Mutational analysis of a minibinder against a two-component system response regulator

Target, a two-component system response regulator from an Acidobacteriota bacterium, possibly a single domain: MSAQRNILLIEDEASDALLIKRAFEKAGFDFKFWRLKHGEEAINYLSGVSPFDDRETHPLPDVILLDIKLPRRTGFEVLEWLRSQPPGLSRIPVVMLTSSRHSVDVNRAYDLRANGYLTKPDTAHQLQEMMMDFKKYWLHWNEQPEARAEVDQYRLR

Starting binder, 69 residues: NNPSLARMNPPDRRLMLFIMSLLDDFTAEHRAGQITRYDLRRLLRTFYRFARGLGNTDEMAEVERVWAE

Backbone model:
């Protein structure tokens, strides 16, 4: 019995979020998705600020799919903030999922320690390939960092 | 039953059927009030592009035309 992975999708365009979520679900991938609409909401969720203070209802993700163009705070601002946090948050894998192929954006994401950079699929084949590769890496091969709950008990606050 | 689908090689046909099944789901969700008309229309444009890339735009164009009516 494989462990279910929690994916936090940060995407302001509902149609893009729906496509990704449903395609993964219909392909039978054992992921559970949470979707947030803007960067400020993402920071509040990851910080555990109300209404996201119950981690049973709003678990920390195993991987974040992060768009660059977000209202309130950009994807780069969210990533930069996350990487400045204590290890329980700063180690969470972040894969950019965005329409931009511009090398400036790619380089900036990796400078901010993104773990990957994916462009949104333009074709059915690209969607299929992305889903299969994501499943293979995240469900089969990837080793996850230490869970936040274990790190938090050492903070004692 | 669909001549455009029958002409597709088997992997592309399976992928087209997968795409069509997603569209059916979103259409049902829209009828149930779970997604907005504007979100469905944006999804239809994406699925049209996907169908075009698979060489089956005639069927998707027909569905899109009927939906827009």
């Amino acid at each position: 019995m494989s462990a279910q992975r929690n994916i936090l999708l940060i995407e302001d365009e509902a149609s893009d979020a729906l496509l990704i979520k449903r395609a993964f679900e219909k392909a039978g991938f054992d992921f559970k998705f949470w979707r947030l609409k803007h960067g400020e909401e993402a920071i509040n969720y990851l910080s555990g600020v109300s209404p996201f203070d119950d981690r049973e209802t709003h678990p920390l993700p195993d991987v974040i799919l992060l768009d660059i163009k977000l209202p309130r705070r950009t994807g780069f601002e969210v990533l930069e903030w996350l990487r400045s946090q204590p290890p329980g948050l700063s180690r969470i894998p972040v894969v950019m999922l965005t329409s931009s192929r511009h090398s400036v954006d790619v380089n900036r994401a990796y400078d901010l320690r993104a773990n990957g950079y994916l462009t949104k699929p333009d074709t059915a084949h690209q969607l299929q390939e992305m889903m299969m590769d994501f499943k293979k890496y995240w469900l089969h091969w990837n080793e996850q960092p230490e869970a936040r709950a274990e790190v938090d008990q050492y903070r004692l606050r | 039953n669909n001549p455009s689908l029958a002409r597709m090689n088997p992997p592309d046909r399976r992928l087209m059927l997968f795409i069509m099944s997603l569209l059916d789901d979103f259409t049902a969700e829209h009828r149930a009030g779970q997604i907005t008309r504007y979100d469905l229309r944006r999804l239809l444009r994406t699925f049209y592009r996907f169908a075009r890339g698979l060489g089956n735009t005639d069927e998707m164009a027909e569905v899109e035309r009927v939906w827009a009516e």

The target site comprises a helical stretch from A14 to A27, the preceding E13, and a second patch from P121 to Q128. Binder helix 2 runs past target R22, A23 and K26 and reaches A124 and H125, while helix 3 faces target E13, S15, L19 and D122 to A124. Binding was never measured, and all structures and effects described here are computed. Every mutation is in the binder, and each mutant is built from and compared with the incumbent, the best design up to that point.

With D12I, F18K, D25Q and F50D installed, the binder is predicted to be far inferior. No reliable complex emerges. Originally, binder D12 hydrogen-bonds to target H125, D25 pairs with target K26, and F18 and F50 cover largely nonpolar surface. Placing charges on that surface is plausibly costly, especially an aspartate near target D122, but the individual effects cannot be separated.

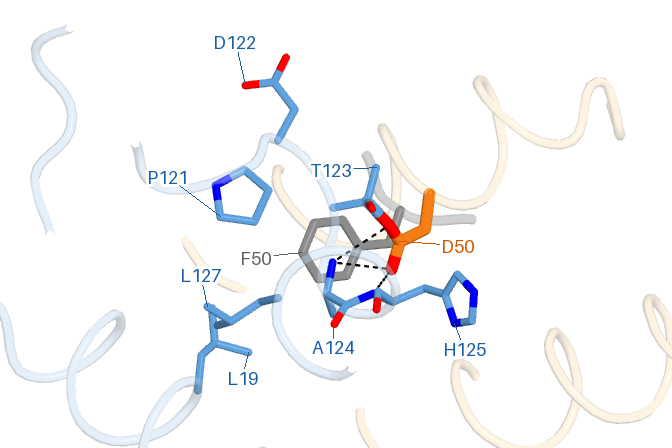
F50D beside target L19, P121 to H125 and L127, with the old side chain gray, the new one orange and target residues blue. Here and below, any dashes link polar atoms that lie close in one sampled model; a bond that most other predictions lack is treated as absent in the text.

Under L22D and I35W, predicted interaction with the target is strongly disfavoured. The binder's placement becomes uncertain. Its L22 ordinarily rests against target R22, A23 and K26, and its loop residue I35 against target L18. Aspartate may lose more in nonpolar contact than it gains from nearby positive charges, and tryptophan may crowd the loop.

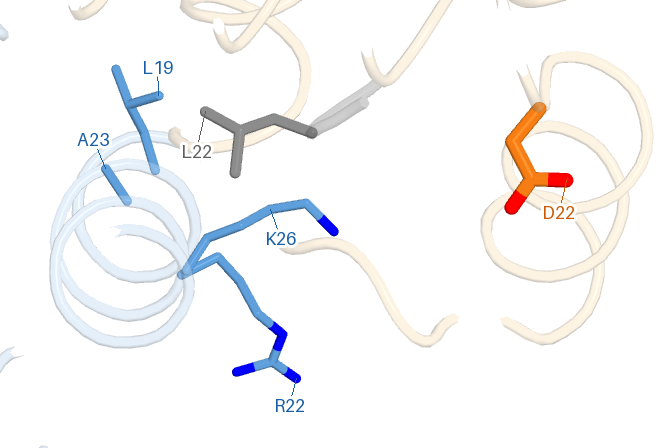
L22D, overlaid on the earlier design's pose, with target L19, R22, A23 and K26.

Modelled binding after L40F improves, and this mutant becomes the incumbent. Neither side chain at this helix 3 position makes steady contact with the target. Elsewhere, binder S21 gains a hydrogen bond to target K26, and binder F47 loses contact with target L19. The larger ring may adjust the binder's internal packing, but the contacts do not explain the gain.

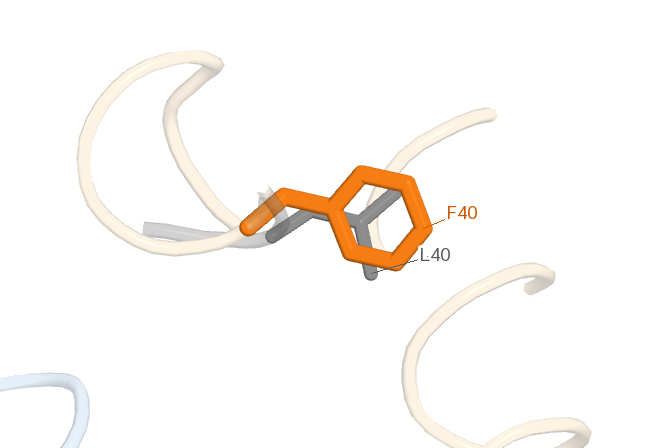
L40F, with no target residue close enough to be drawn.

After I19E, L22N, D25G and E29P, the binder shows a large loss in predicted affinity. No dependable binding mode remains. These helix 2 positions had supplied nonpolar contacts with target A124 and A23 and salt bridges to target K26 and R22. The replacements are poorly suited to either role, and glycine and proline may also destabilise the helix.

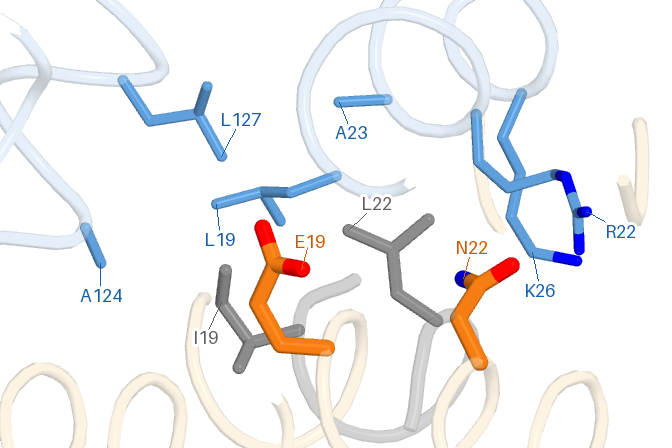
L22N and I19E, overlaid on the earlier design's pose, with target L19, R22, A23, K26, A124 and L127.

With L22T and D39L installed, the binder is expected to be much inferior. Its position on the target is unresolved. Binder D39 sits near the like charge of target E13, so removing it might seem helpful, but any benefit is hidden here. Threonine may be too short to replace leucine against target A23, or D39L may carry its own cost.

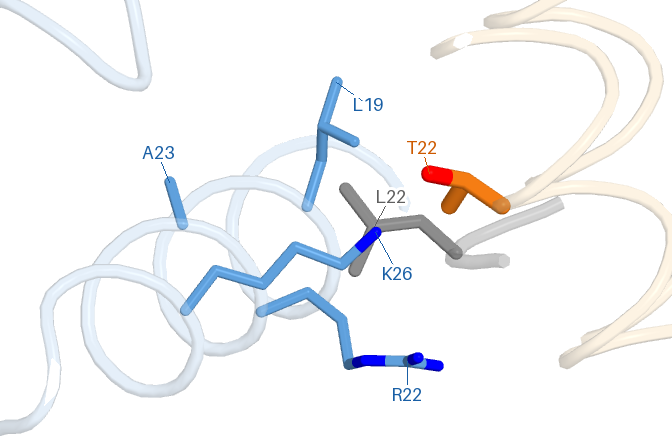
L22T with target L19, R22, A23 and K26.

Under Q34E, predicted interaction is essentially unaffected, and the mutation is not retained. This loop position has no steady target contact as glutamine or glutamate, which probably explains its tolerance of a new charge. Binder F50 picks up contact with target L127 without evident benefit.

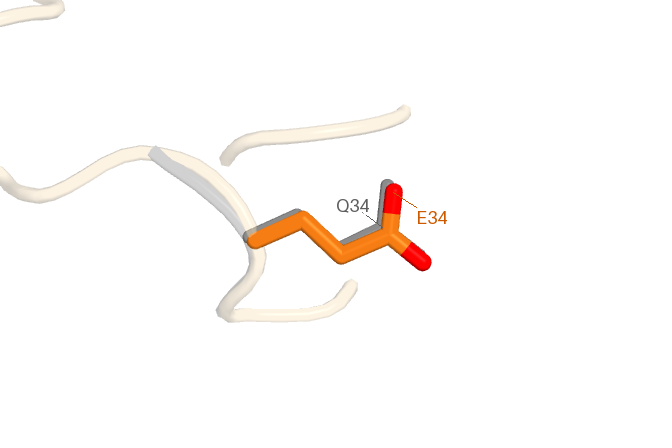
Q34E, with no target residue near enough to appear.

Modelled binding after F50M remains comparable, so the incumbent stands. The helix 3 phenylalanine touches target L19, D122, T123 and A124, whereas methionine keeps T123 and A124 and trades the others for P121 and L127. Binder D25 also gains a salt bridge to target R22. A flexible nonpolar chain apparently serves this patch as well as a ring.

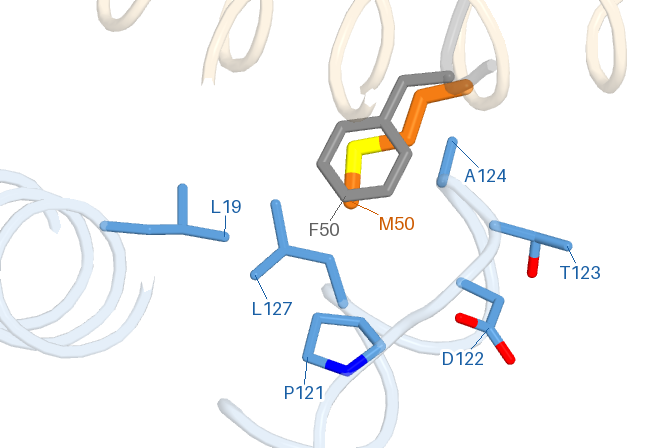
F50M with target L19, P121 to A124 and L127.

After Y38R and E59M, the binder shows a gain in predicted affinity, and both mutations are carried forward. On helix 3, Y38 only grazes target E13, whereas R38 forms a salt bridge with it. Position 59, on helix 4, stays clear of the interface. Binder L43 and F50 add contacts with target L18 and P121, respectively, while binder R42 trades a hydrogen bond to target S15 for packing. The new charge pair is an appealing explanation, but neither mutation is isolated.

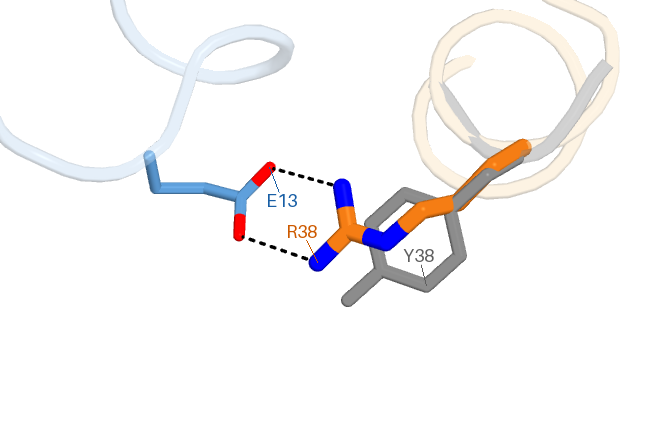
Y38R with target E13.

With L22Y, D25Y, D39H and L54H installed, the binder is predicted to be far inferior. No credible complex is obtained. Binder D25 can no longer form its salt bridges with target R22 and K26, and polar rings replace the leucines facing target A23 and A124. Lost charge pairing and crowding could both contribute, masking any relief of repulsion at position 39.

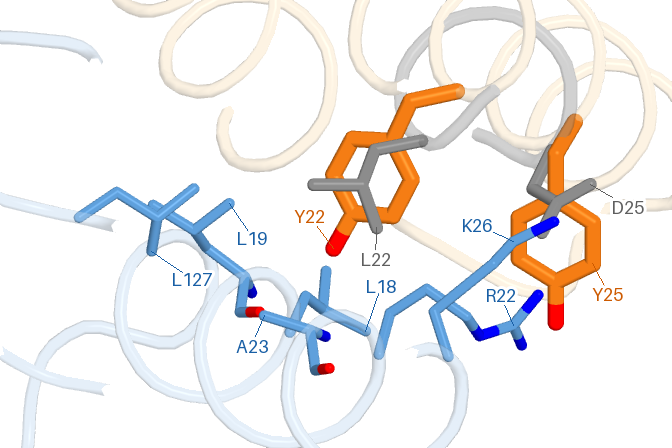
L22Y and D25Y, overlaid on the earlier design's pose, with target L18, L19, R22, A23, K26 and L127.

Under F50M, now on the incumbent carrying R38 and M59, predicted interaction is effectively unchanged, and the mutation is not kept. Both side chains touch target P121 to A124 and L127. Binder F47 regains target L19 and binder R49 forms a salt bridge with target D122, yet these additions bring no clear advantage.

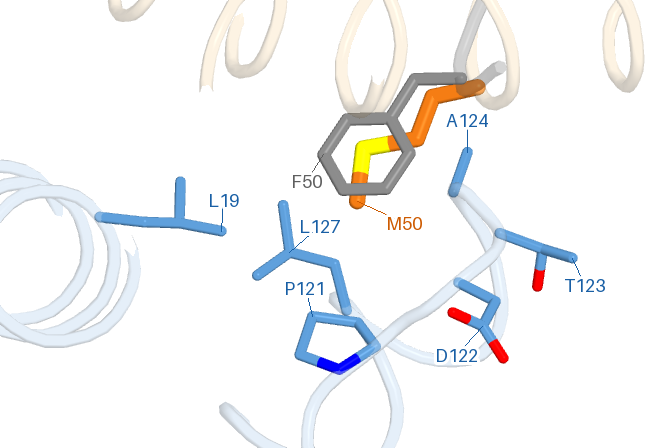
F50M in this later background, with target L19, P121 to A124 and L127.

Modelled binding after M20Q, T46I, F50M and D58E improves, and all four enter the incumbent. On helix 3, T46 only brushes target L19, whereas isoleucine sits firmly against it, a natural match of aliphatic side chains. M50 keeps the contacts of F50, and positions 20 and 58 make no steady ones. The binder's F47 and R49 contacts appear as with F50M alone, and its S21 hydrogen bond is lost. Since F50M alone is neutral, T46I is a plausible contributor, though it is not tested separately.

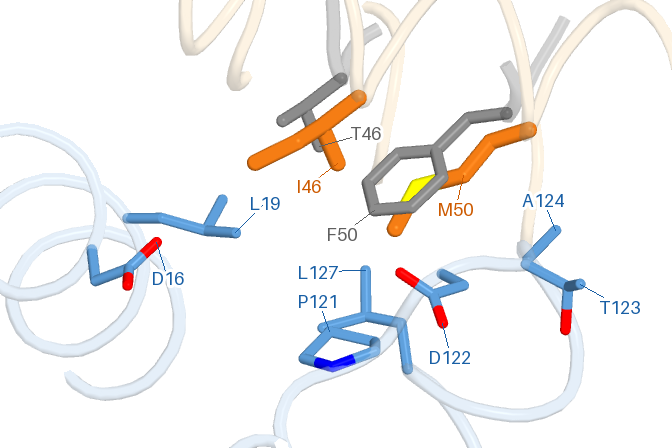
F50M and T46I with target D16, L19, P121 to A124 and L127.

After L54V, the binder shows parity in predicted affinity with the incumbent, which stays. The helix 3 leucine lies against target A124, while the shorter valine only skims A124 and H125. The salt bridge from binder R49 to target D122 also disappears, suggesting that neither interaction is essential.

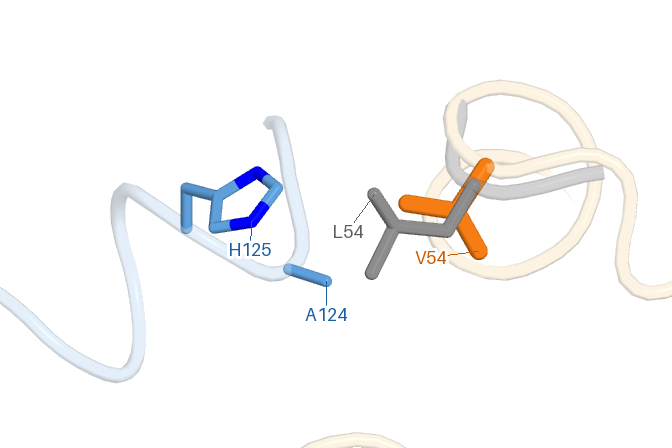
L54V with target A124 and H125.

With D12N, F26L, I35E and M50L installed, the binder is expected to be much inferior. Its docking becomes unreliable. Binder F26 had covered target L18, L19 and R22, and leucine offers less surface, while I35E brings a charge to target L18. Altered bonding from position 12 to target H125, or a poorer fit at position 50, could also matter.

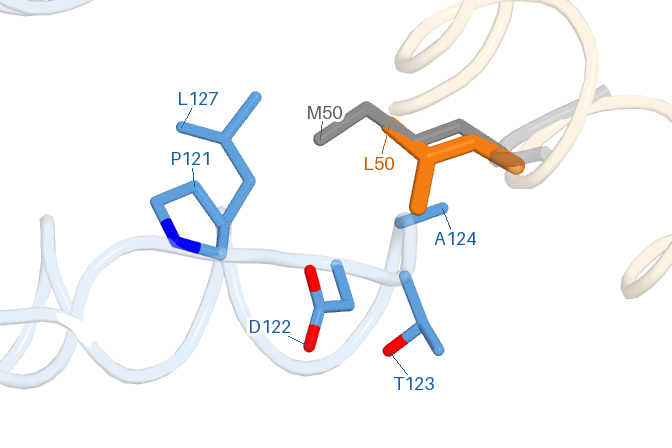
M50L, overlaid on the earlier design's pose, with target P121 to A124 and L127.

Under R38A, predicted interaction is largely unaffected, and the incumbent keeps R38. Alanine loses the salt bridge to target E13 and makes no steady contact. The bridge therefore seems dispensable, perhaps because binder R42 also pairs with E13. The earlier gain may instead reflect removal of the tyrosine or the accompanying E59M.

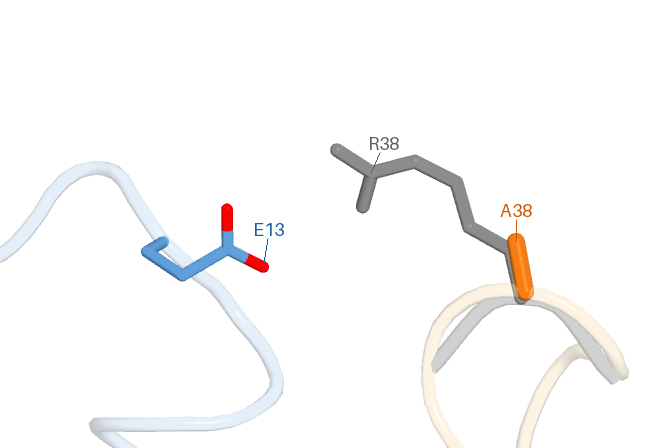
R38A with target E13.

Modelled binding after I35L and R38K remains comparable, and neither is adopted. Leucine touches target L18 more lightly than isoleucine does, and binder L43 loses contact with that residue. Lysine does not sustain the bridge to target E13. This edge of the interface appears to tolerate conservative changes.

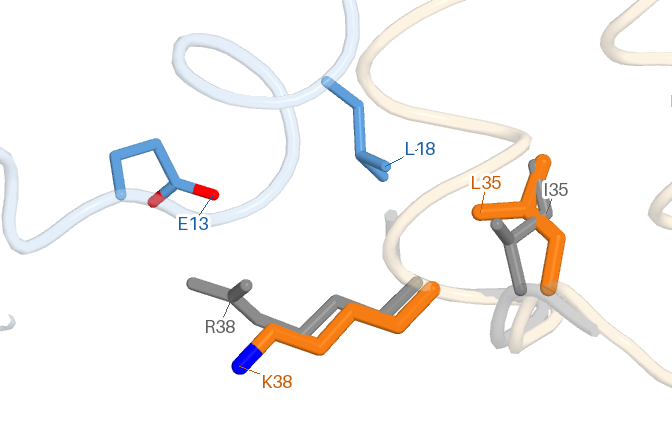
I35L and R38K with target E13 and L18.

After L22F, D25Y, L43P and M50I, the binder shows a large loss in predicted affinity. No trustworthy arrangement is found. Proline probably distorts helix 3 where L43 had met target S15, L18 and L19, and tyrosine cannot reproduce the salt bridges of binder D25. The changes at positions 22 and 50 cannot be judged separately.

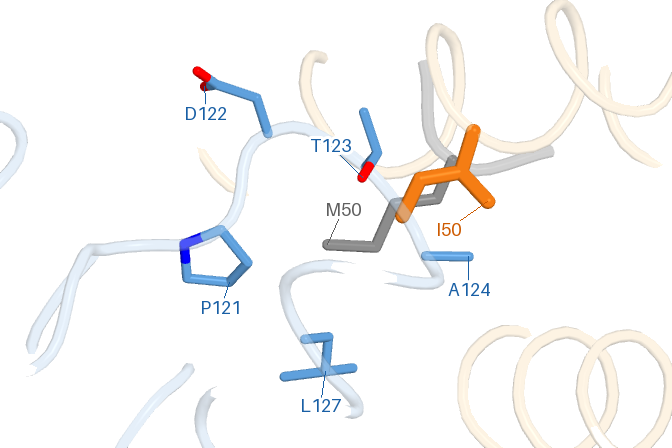
M50I, overlaid on the earlier design's pose, with target P121 to A124 and L127.

With L22M installed, the binder is predicted to be equivalent, and the incumbent is retained. Like leucine, methionine touches target R22 and A23, but it exchanges target K26 for L19, while binder S21 regains its hydrogen bond to K26. Similar size and nonpolar character probably account for the tolerance.

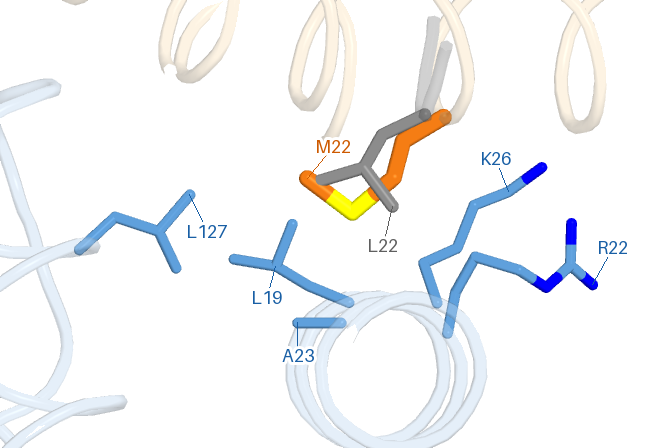
L22M with target L19, R22, A23, K26 and L127.

The best design carries M20Q, Y38R, L40F, T46I, F50M, D58E and E59M. It is predicted to bind far better than the starting binder, through a confidently modelled interface.

Final binder: NNPSLARMNPPDRRLMLFIQSLLDDFTAEHRAGQITRRDFRRLLRIFYRMARGLGNTEMMAEVERVWAE

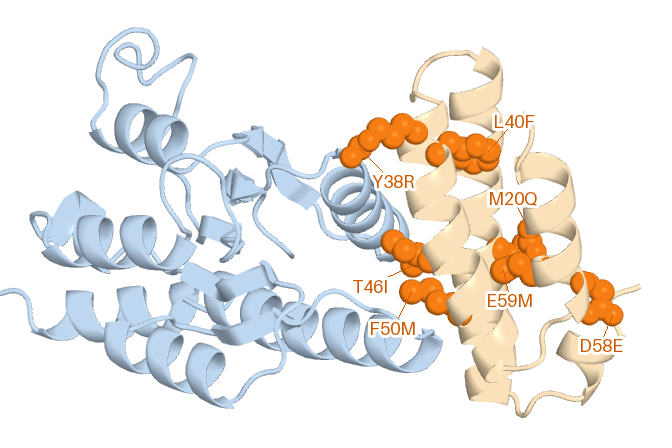
The final complex, with the target pale blue, the binder pale orange and side chains that differ from the start as orange spheres.

The predictions favour a binder that covers target L18, L19, A23, A124 and L127 with nonpolar side chains. Binder L15, F18, I19, L22 and F26 do this from helix 2, joined by loop residue I35 and by L43, I46, F47 and M50 from helix 3. Position 22 accepts leucine or methionine, position 50 phenylalanine or methionine, and position 54 leucine or valine. F40 is favoured despite lying outside the interface.

Around this centre, the favoured design sets acidic D25 and E29 against the target's R22 and K26 patch, D12 against target H125, and R42 against target E13. The salt bridges from binder R38 and R49 appear individually optional. The predictions argue against charged or polar replacements in the nonpolar centre, loss of the helix 2 acids, and proline or glycine in the contacting helices, although each of these warnings rests on mutants with several simultaneous changes.